# Design review of a nanobody against haloacid dehalogenase

The target was a haloacid dehalogenase, possibly a single domain of the protein. Its binding site was made up mostly of helices and loops, with aromatic and aliphatic patches lying among charged side chains.

Target sequence: MSSPLCLLFDSDGTLVDSEILLAQVMAEVLPSFGLPFTAEQYMEEFRGVRFLTIVLTLEERHDALDDERRQHLEQQMRRRMEERMREELQAIAGMAEALDVLGVHPKAVVSNGPERKIRCAMESTGLGRHFGDNLFSAYSLGVWKPDPALYLIAAESMGHAPEHCVVIDDAAVGVAAGLEAGMQVIHLNHFPDTEMTPEGAIAIHHASELPAAIARLAQGSPVTA

Starting nanobody (VHH) sequence: EVQLVESGGGLVQPGGSLRLSCTTSTSIELLELIGWYRQAPGKQRELVASIEYLGKKEYADSMKGRFTISRDNARNTVFLEMNNLTTEDTAVYYCNANIDIILDLSDRYWGQGTQVTVSS

Modelled complex:
């Protein structure tokens, strides 16, 4: 009988599908500031790009915003994003079901985002029932991915050694942090045709694959090379 | 690019008070979260206090009751008022700001830090 593993989940892009919602909000807001934009353009060209870099790129292509209009754009983006996250944020496809069958494993959320946004995401999707108060924010701890300290502090707080922890993360910075922490890493790779999974991490491409991957690791990963 | 300039550090006796300031090159209303962190020699950097753009404040447990964070939007400045200082508060204090609409891809900015030394 295998011992439970400590599961350390990223939030955005792993537990909750906030990126598609961001793409939709940008498509709603940016055109009213003279910056034509679509959700498809976000997904094709701007995945993983910082918000201010996207805006500056669009200003170069179209018309520059003065400081006052840029401030209004950012304020409207923040208000609309928060409003739509509370109303429309969805779990990553298959993740709620995966979590329902992983109940034996202690679990935490470990994110580069502020604690307020982690809590909002957990409340809006109902996934918070799986994590309780085990939410670890880089902003509260003072360290950010790809620094492995974020995952190491979370593991210690959960009472588990790194070799008994599994990181589940969709982003390169989180995968790198987990590997450097000496943990097992499952990369939820949404885009396997264009994004590579680093050596040392286990790739899955849908959340429904997660329970089987965890079960294999809980049995001591007998096929690790 | 956001520039953050800390000031107000210095040498103070135990039991004394200091007020730190962090002036930003952009409107504080554009910052999702701005806060104070500190790092003592040989220690991990830790949160001291933070304030969100809507005004909600967070304090590390050990700072509650002794430290107060506040802001002046007109001056683009965030303050940390530190009271009843002890030698345990000796550290470099850093201002950090974030324009975090969503996702881990937000822009994060650090100041150069200001030294606070508490000694008799």
């Amino acid at each position: 009988m295998s011992s439970p593993l400590c599961l350390l989940f990223d939030s955005d892009g792993t537990l909750v599908d906030s990126e598609i919602l961001l793409a939709q909000v940008m498509a709603e807001v940016l055109p009213s500031f003279g910056l034509p934009f679509t959700a498809e353009q976000y997904m094709e060209e701007f995945r993983g790009v910082r918000f201010l870099t996207i805006v500056l790129t669009l200003e170069e292509r179209h018309d520059a915003l003065d400081d006052e209009r840029r401030q209004h754009l950012e304020q409207q983006m923040r208000r609309r994003m928060e409003e739509r996250m509370r109303e429309e944020l969805q779990a990553i496809a298959g993740m709620a079901e995966a979590l329902d069958v992983l109940g034996v494993h202690p679990k935490a959320v470990v994110s580069n985002g502020p604690e307020r946004k982690i809590r909002c995401a957990m409340e809006s999707t109902g996934l918070g029932r799986h994590f309780g108060d085990n939410l670890f924010s880089a902003y509260s701890l003072g360290v950010w991915k790809p620094d492995p300290a974020l995952y190491l502090i979370a593991a210690e707080s959960m009472g588990h050694a790194p070799e008994h922890c599994v990181v589940i993360d969709d982003a390169a910075v989180g995968v790198a942090a987990g590997l450097e922490a000496g943990m097992q890493v499952i990369h939820l790779n949404h885009f396997p045709d264009t994004e590579m999974t680093p050596e040392g991490a286990i790739a899955i491409h849908h959340a429904s694959e997660l329970p089987a991957a965890i079960a294999r690791l809980a049995q001591g990963s007998p096929v690790t090379a | 690019e956001v520039q953050l300039v800390e000031s107000g550090g210095g040498l103070v006796q135990p039991g004394g008070s200091l007020r730190l300031s962090c002036t930003t090159s952009t409107s504080i209303e554009l910052l999702e979260l701005i806060g104070w962190y500190r790092q003592a020699p040989g220690k991990q950097r830790e949160l001291v206090a933070s304030i969100e753009y809507l005004g909600k404040k967070e304090y590390a447990d050990s700072m509650k009751g002794r430290f107060t964070i506040s802001r002046d939007n007109a001056r683009n400045t965030v303050f940390l008022e530190m009271n009843n200082l002890t030698t345990e508060d000796t550290a470099v204090y850093y201002c950090n700001a974030n324009i975090d609409i969503i996702l881990d891809l937000s822009d994060r900015y650090w100041g150069q830090g200001t030294q606070v030394t508490v000694s008799s």

Nothing here was measured: the structures and the effects on binding are a model's predictions, best read as plausible estimates. Residues are numbered sequentially along each chain, not by an antibody scheme.

In the starting model, the binder's CDR1 met target Q71, R78 and R116, and CDR2 also reached those arginines. CDR3 spread across target L22, F51, M81, P114 and Y139, while framework residues lay against the target stretch from Y139 to W144. Each trial made one mutation in the reference, meaning the best design up to that point.

1. L to F at position 103, in CDR3, scored level with the starting design and was not kept. Leucine had touched target D12 and L22, with a backbone hydrogen bond to D12. Phenylalanine stayed beside D12 but exchanged that bond and the L22 contact for target M85 and K117, apparently an even trade.

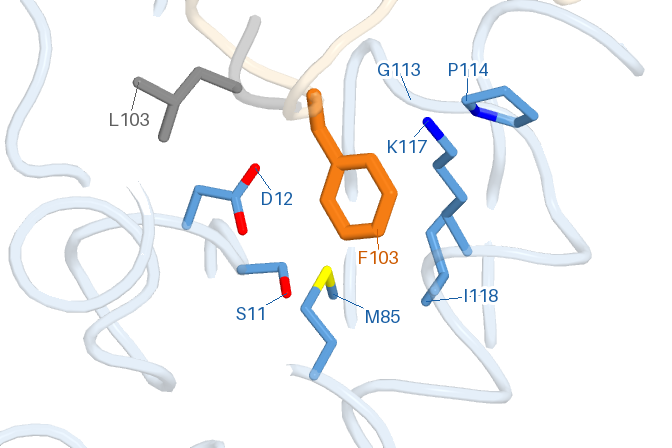
L to F at position 103, with the old side chain in gray, the new one in orange, and target residues including D12, M85 and K117 in blue. These views use one predicted model apiece and draw its polar contacts as dashes; a bond that most other predictions lack is treated as absent in the text.

2. K to Y at position 56, in CDR2, was predicted to bind more tightly and became the reference. Lysine had found no consistent partner, whereas tyrosine rested against target R116. An aromatic ring can lie along an arginine's flat, cationic end, which probably suited this spot better than another positive charge. The gain came even though binder Y37 lost contact with target W144.

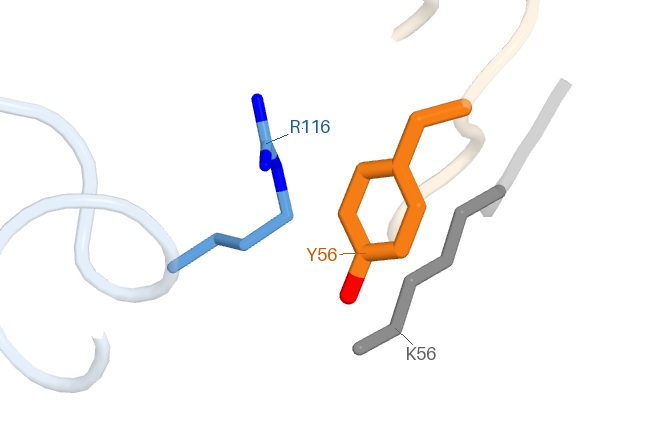
K to Y at position 56, shown with target R116.

3. Y to N at position 56 scored below the reference, so tyrosine stayed. The short amide did not hold on to target R116, and the return of binder Y37 to target W144 did not compensate. Since asparagine is also uncharged, the tyrosine's advantage seemed to involve the ring itself, beyond the removal of lysine's charge.

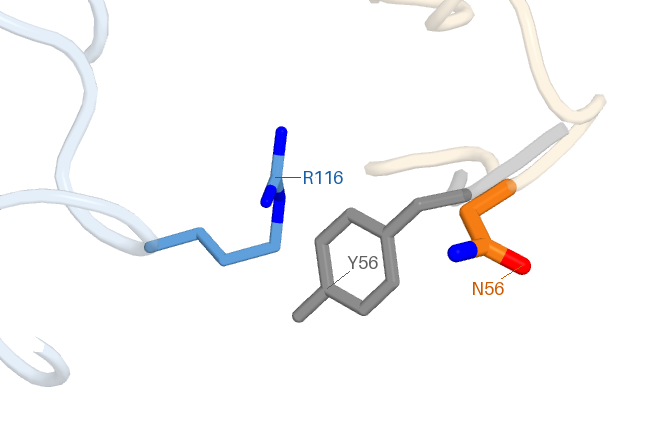
Y to N at position 56, shown with target R116.

4. Y to W at position 53, in CDR2, outperformed the reference in silico and was carried forward. Both rings lay against Q75 and R78 on a target helix, but only tyrosine formed a hydrogen bond with Q75. The broader indole may have covered these long side chains well enough to outweigh that bond. Elsewhere, binder I102 lost target M81, and binder D100 came close to the similarly acidic target E74.

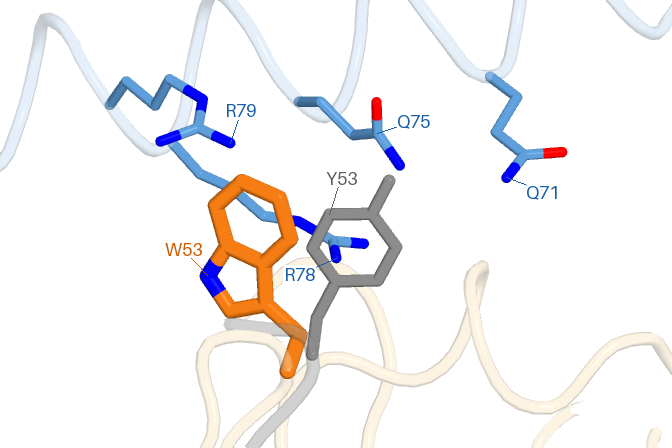
Y to W at position 53, with target Q71, Q75, R78 and R79.

5. L to V at position 33, in CDR1, gave a poorer predicted binder and was dropped. Leucine had reached both target P114 and Y139, while the shorter valine reached only Y139. Binder W53 also lost target Q75 and binder L103 lost its packing against target D12, although binder I102 regained target M81. Too little reach was a plausible cause.

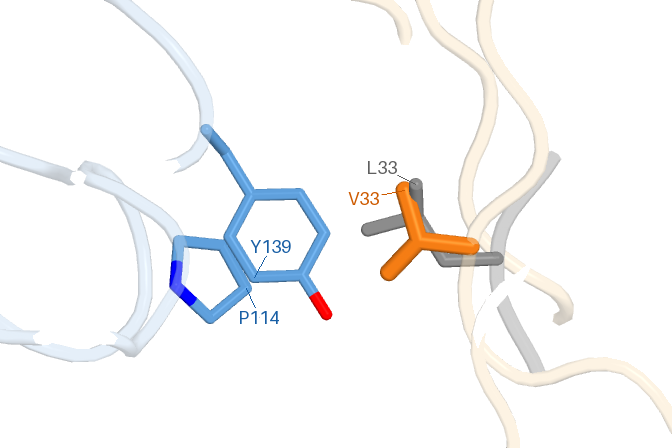
L to V at position 33, with target P114 and Y139.

6. I to V at position 101, in CDR3, left the prediction essentially unchanged, and isoleucine was retained. This residue had faced target F51, M77, R78 and M81 in the starting model, but now sat against target P114 and Y139, its backbone hydrogen-bonded to target K117. Valine kept P114 and Y139 and touched K117 without that bond, while binder E29 lost its hydrogen bond to target Q71. A slightly smaller branched hydrocarbon appeared sufficient.

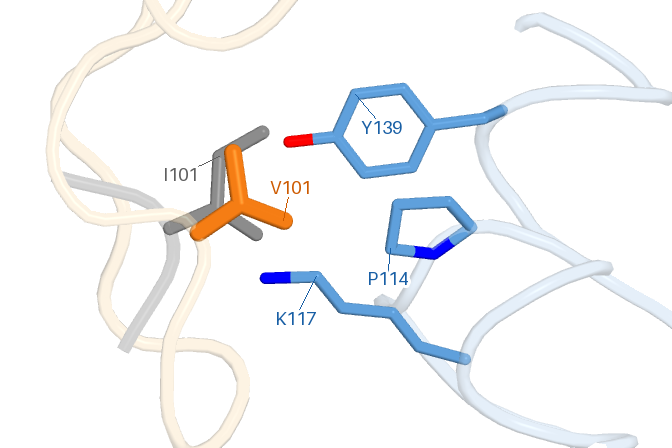
I to V at position 101, with target P114, K117 and Y139.

7. I to Q at position 101 came out far behind in the prediction and was discarded. Glutamine made a hydrogen bond to target Y139, but gave up the nonpolar contacts with target P114 and Y139 and the backbone bond to target K117. Set beside the valine result, this suggested that the proline and tyrosine rings needed a hydrophobic partner, for which a polar bond was a poor substitute.

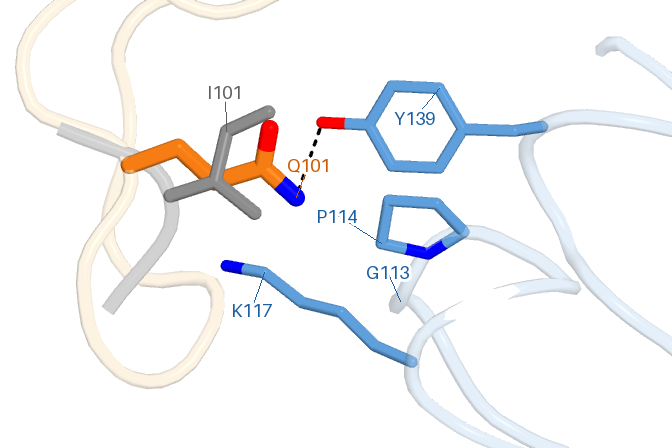
I to Q at position 101, with target G113, P114, K117 and Y139.

8. With E to D at position 32, in CDR1, the design was predicted to bind more weakly, so glutamate remained. Either acid lay against target R78 and formed a salt bridge with it, so the local contacts did not explain the drop. The shorter side chain may have shifted the fit of CDR3, where binder L103 no longer rested on target D12 and binder D100 moved away from target E74.

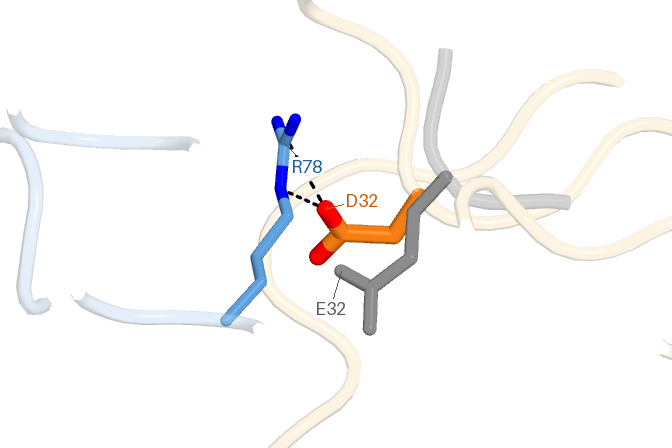
E to D at position 32, shown with target R78.

9. I to F at position 102, in CDR3, scored above the reference and replaced it. Isoleucine had touched target L22 and F51. Phenylalanine kept both and extended to target M77, R78 and M81. The larger ring probably filled this mostly hydrophobic pocket more completely, as flexible methionines fit well around aromatic groups. Binder L105 lost a backbone hydrogen bond to target R50, without cancelling the gain.

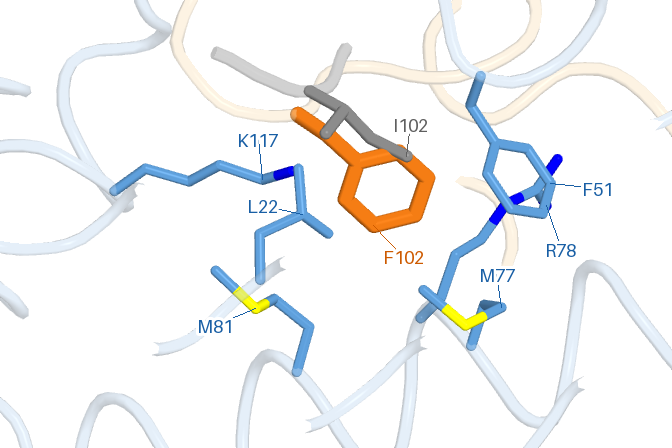
I to F at position 102, with target L22, F51, M77, R78 and M81.

10. R to H at position 108, in CDR3, underperformed in silico and was not adopted. Histidine preserved arginine's contact with target W144 and added a hydrogen bond to it. Farther away, however, salt bridges disappeared between binder E32 and target K117 and between binder D100 and target R78. Those indirect losses may have cost more than the local bond supplied.

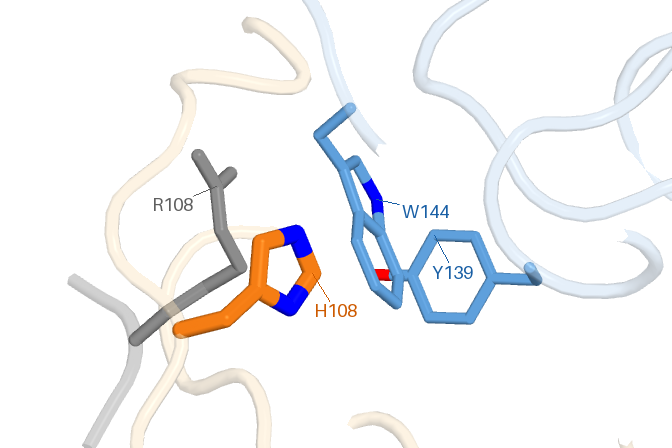
R to H at position 108, with target Y139 and W144.

11. L to I at position 103 made no appreciable difference to predicted binding, and leucine stayed. In this reference, leucine lay against target S18, E19 and L22, and its isomer did the same. Changes elsewhere went both ways: binder S106, for example, swapped a backbone bond to target R50 for a hydrogen bond to target Y139. Together with the earlier phenylalanine, this pointed to a position tolerant of different hydrophobic shapes.

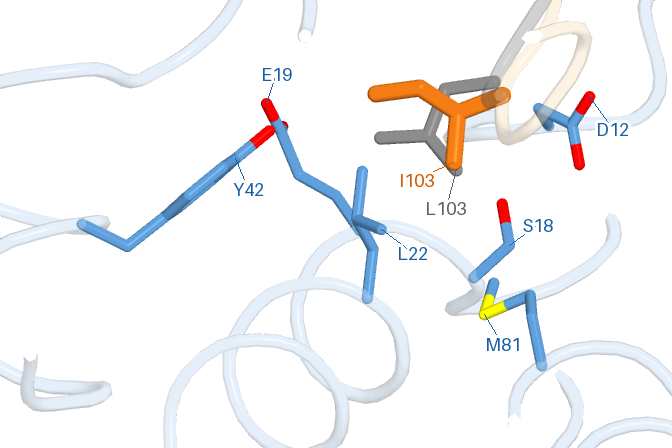
L to I at position 103, with target residues including S18, E19 and L22.

12. E to Q at position 29, in CDR1, produced a much poorer predicted binder and was rejected. Glutamate had formed a hydrogen bond with target Q71, whereas glutamine only grazed Q71 and target E74. Binder L30 also lost Q71, binder E32 lost its salt bridge to target K117, and framework R45 lost its bond to target G142, although binder D104 gained a bridge to K117. As the two side chains are similar in size, the carboxylate seemed to help seat CDR1 and perhaps the wider interface.

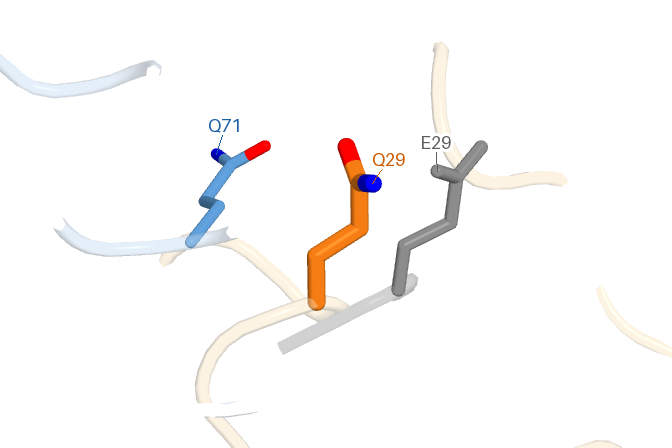
E to Q at position 29, shown with target Q71.

13. I to F at position 101 scored far below the reference, which kept its isoleucine. The ring lay against target R78 instead of target P114 and Y139, and the backbone bond to target K117 was gone. Binder E32 lost its packing against R78, and binder I99 its backbone bond to it. Hydrophobicity alone was evidently not enough: the ring was probably too bulky for the original niche and disturbed its neighbours.

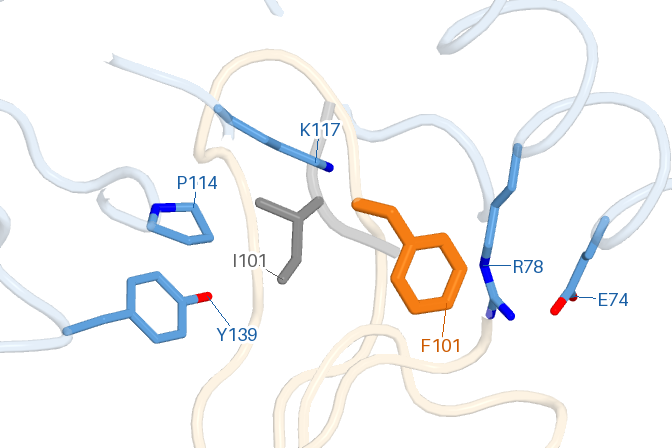
I to F at position 101, with target R78, P114, K117 and Y139.

14. S to W at position 106, in CDR3, was predicted to bind much more weakly and was set aside. Serine's backbone had formed a hydrogen bond with target R50. Tryptophan lost it and settled against target G113, P114 and Y139, largely the patch used by binder I101. Binder D100 traded its salt bridge with target R78 for bonds to the backbone of target F51 and L52, and framework R45 let go of target G142. The new contacts seemed to come at the price of a rearranged loop.

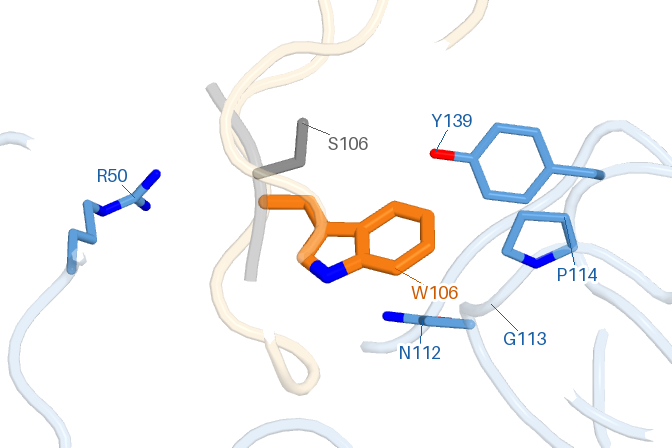
S to W at position 106, with target R50, G113, P114 and Y139.

15. F to Y at position 102 came out about even in the prediction, leaving phenylalanine in place. Tyrosine held target L22, F51 and M81 but not M77 or R78, and binder E32 lost its salt bridge to R78. The pocket appeared to accept either aromatic ring, with no net benefit from the hydroxyl.

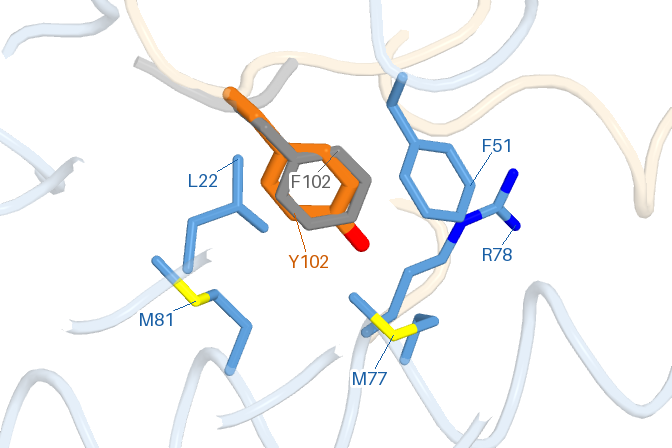
F to Y at position 102, with target L22, F51, M77, R78 and M81.

16. L to Y at position 33 scored on a par with the reference and was not taken up. Both side chains rested on target Y139. Elsewhere, binder L54 gained target E82 and binder E29 gained a backbone bond to target R78, while several polar links were lost, including that from binder E58 to target S140. Given the valine result, this position seemed to tolerate extra bulk better than shortening.

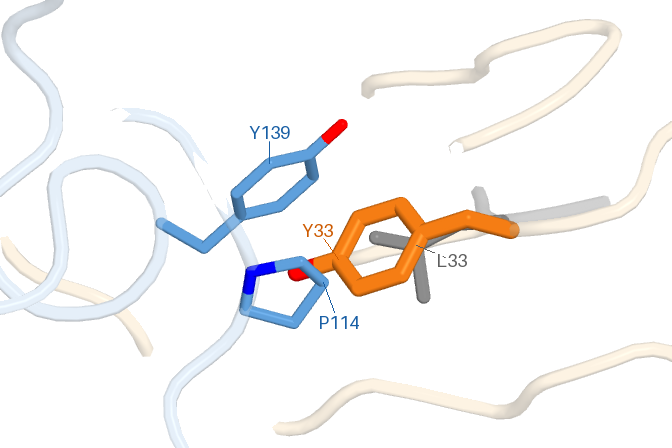
L to Y at position 33, with target P114 and Y139.

17. N to D at position 98, in CDR3, was neutral in silico, and the reference stood. Aspartate, nearly the same shape as asparagine, preserved both the hydrogen bond and the close contact with target Y139. Binder E32 and D100 lost their salt bridges to target R78, while binder E29 exchanged its hydrogen bond to target Q71 for bonds to target Q75 and R78, which may have balanced the losses.

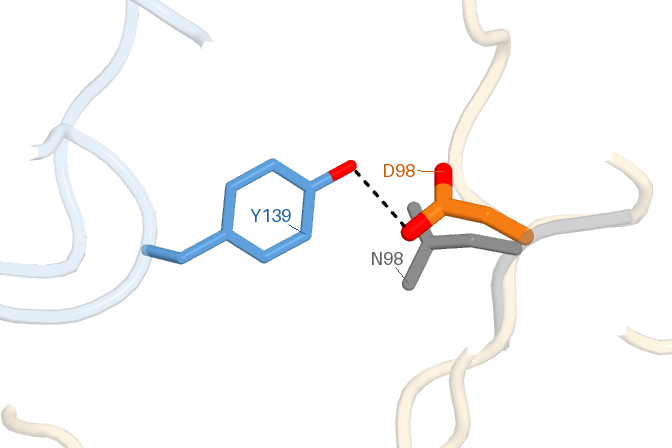
N to D at position 98, shown with target Y139.

The best design overall was the one from trial 9, which combined K to Y at position 56, Y to W at position 53 and I to F at position 102. It scored far above the starting nanobody, and its interface was predicted with confidence.

Final sequence: EVQLVESGGGLVQPGGSLRLSCTTSTSIELLELIGWYRQAPGKQRELVASIEWLGYKEYADSMKGRFTISRDNARNTVFLEMNNLTTEDTAVYYCNANIDIFLDLSDRYWGQGTQVTVSS

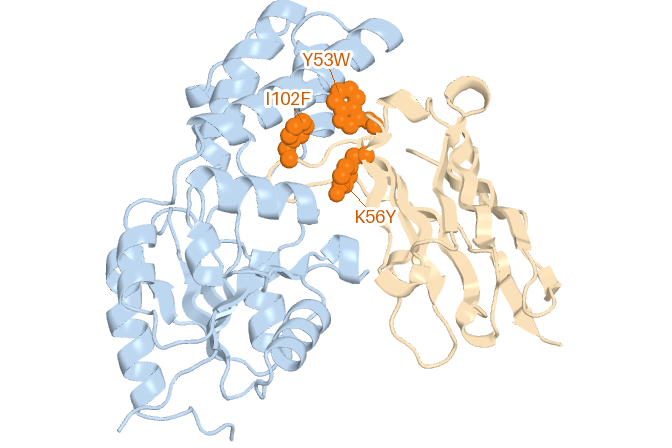
The final complex, with the target in pale blue, the binder in pale orange and the mutated side chains W53, Y56 and F102 as orange spheres.

Against this target, the predictions favored aromatic side chains at three binder positions: tyrosine at 56 against target R116, tryptophan at 53 along target Q75, R78 and R79, and phenylalanine or tyrosine at 102 among target L22, F51 and M81. They also favored a compact, branched hydrophobic residue at 101, either isoleucine or valine, facing target P114 and Y139. In CDR1, glutamate was preferred at 29 for target Q71 and at 32 for target R78. Framework Y37, R45, L47 and W110 covered the target stretch from Y139 to W144, though their contribution was not tested by mutation.

The models left some freedom at binder positions 103 (leucine, isoleucine or phenylalanine), 33 (leucine or tyrosine) and 98 (asparagine or aspartate). They disfavored shorter side chains at 32 and 33, asparagine at 56 and histidine in place of arginine at 108. The largest predicted penalties, and so the changes most worth avoiding, came from removing the charge at 29, putting a polar or bulky aromatic residue at 101, and replacing the small serine at 106 with tryptophan.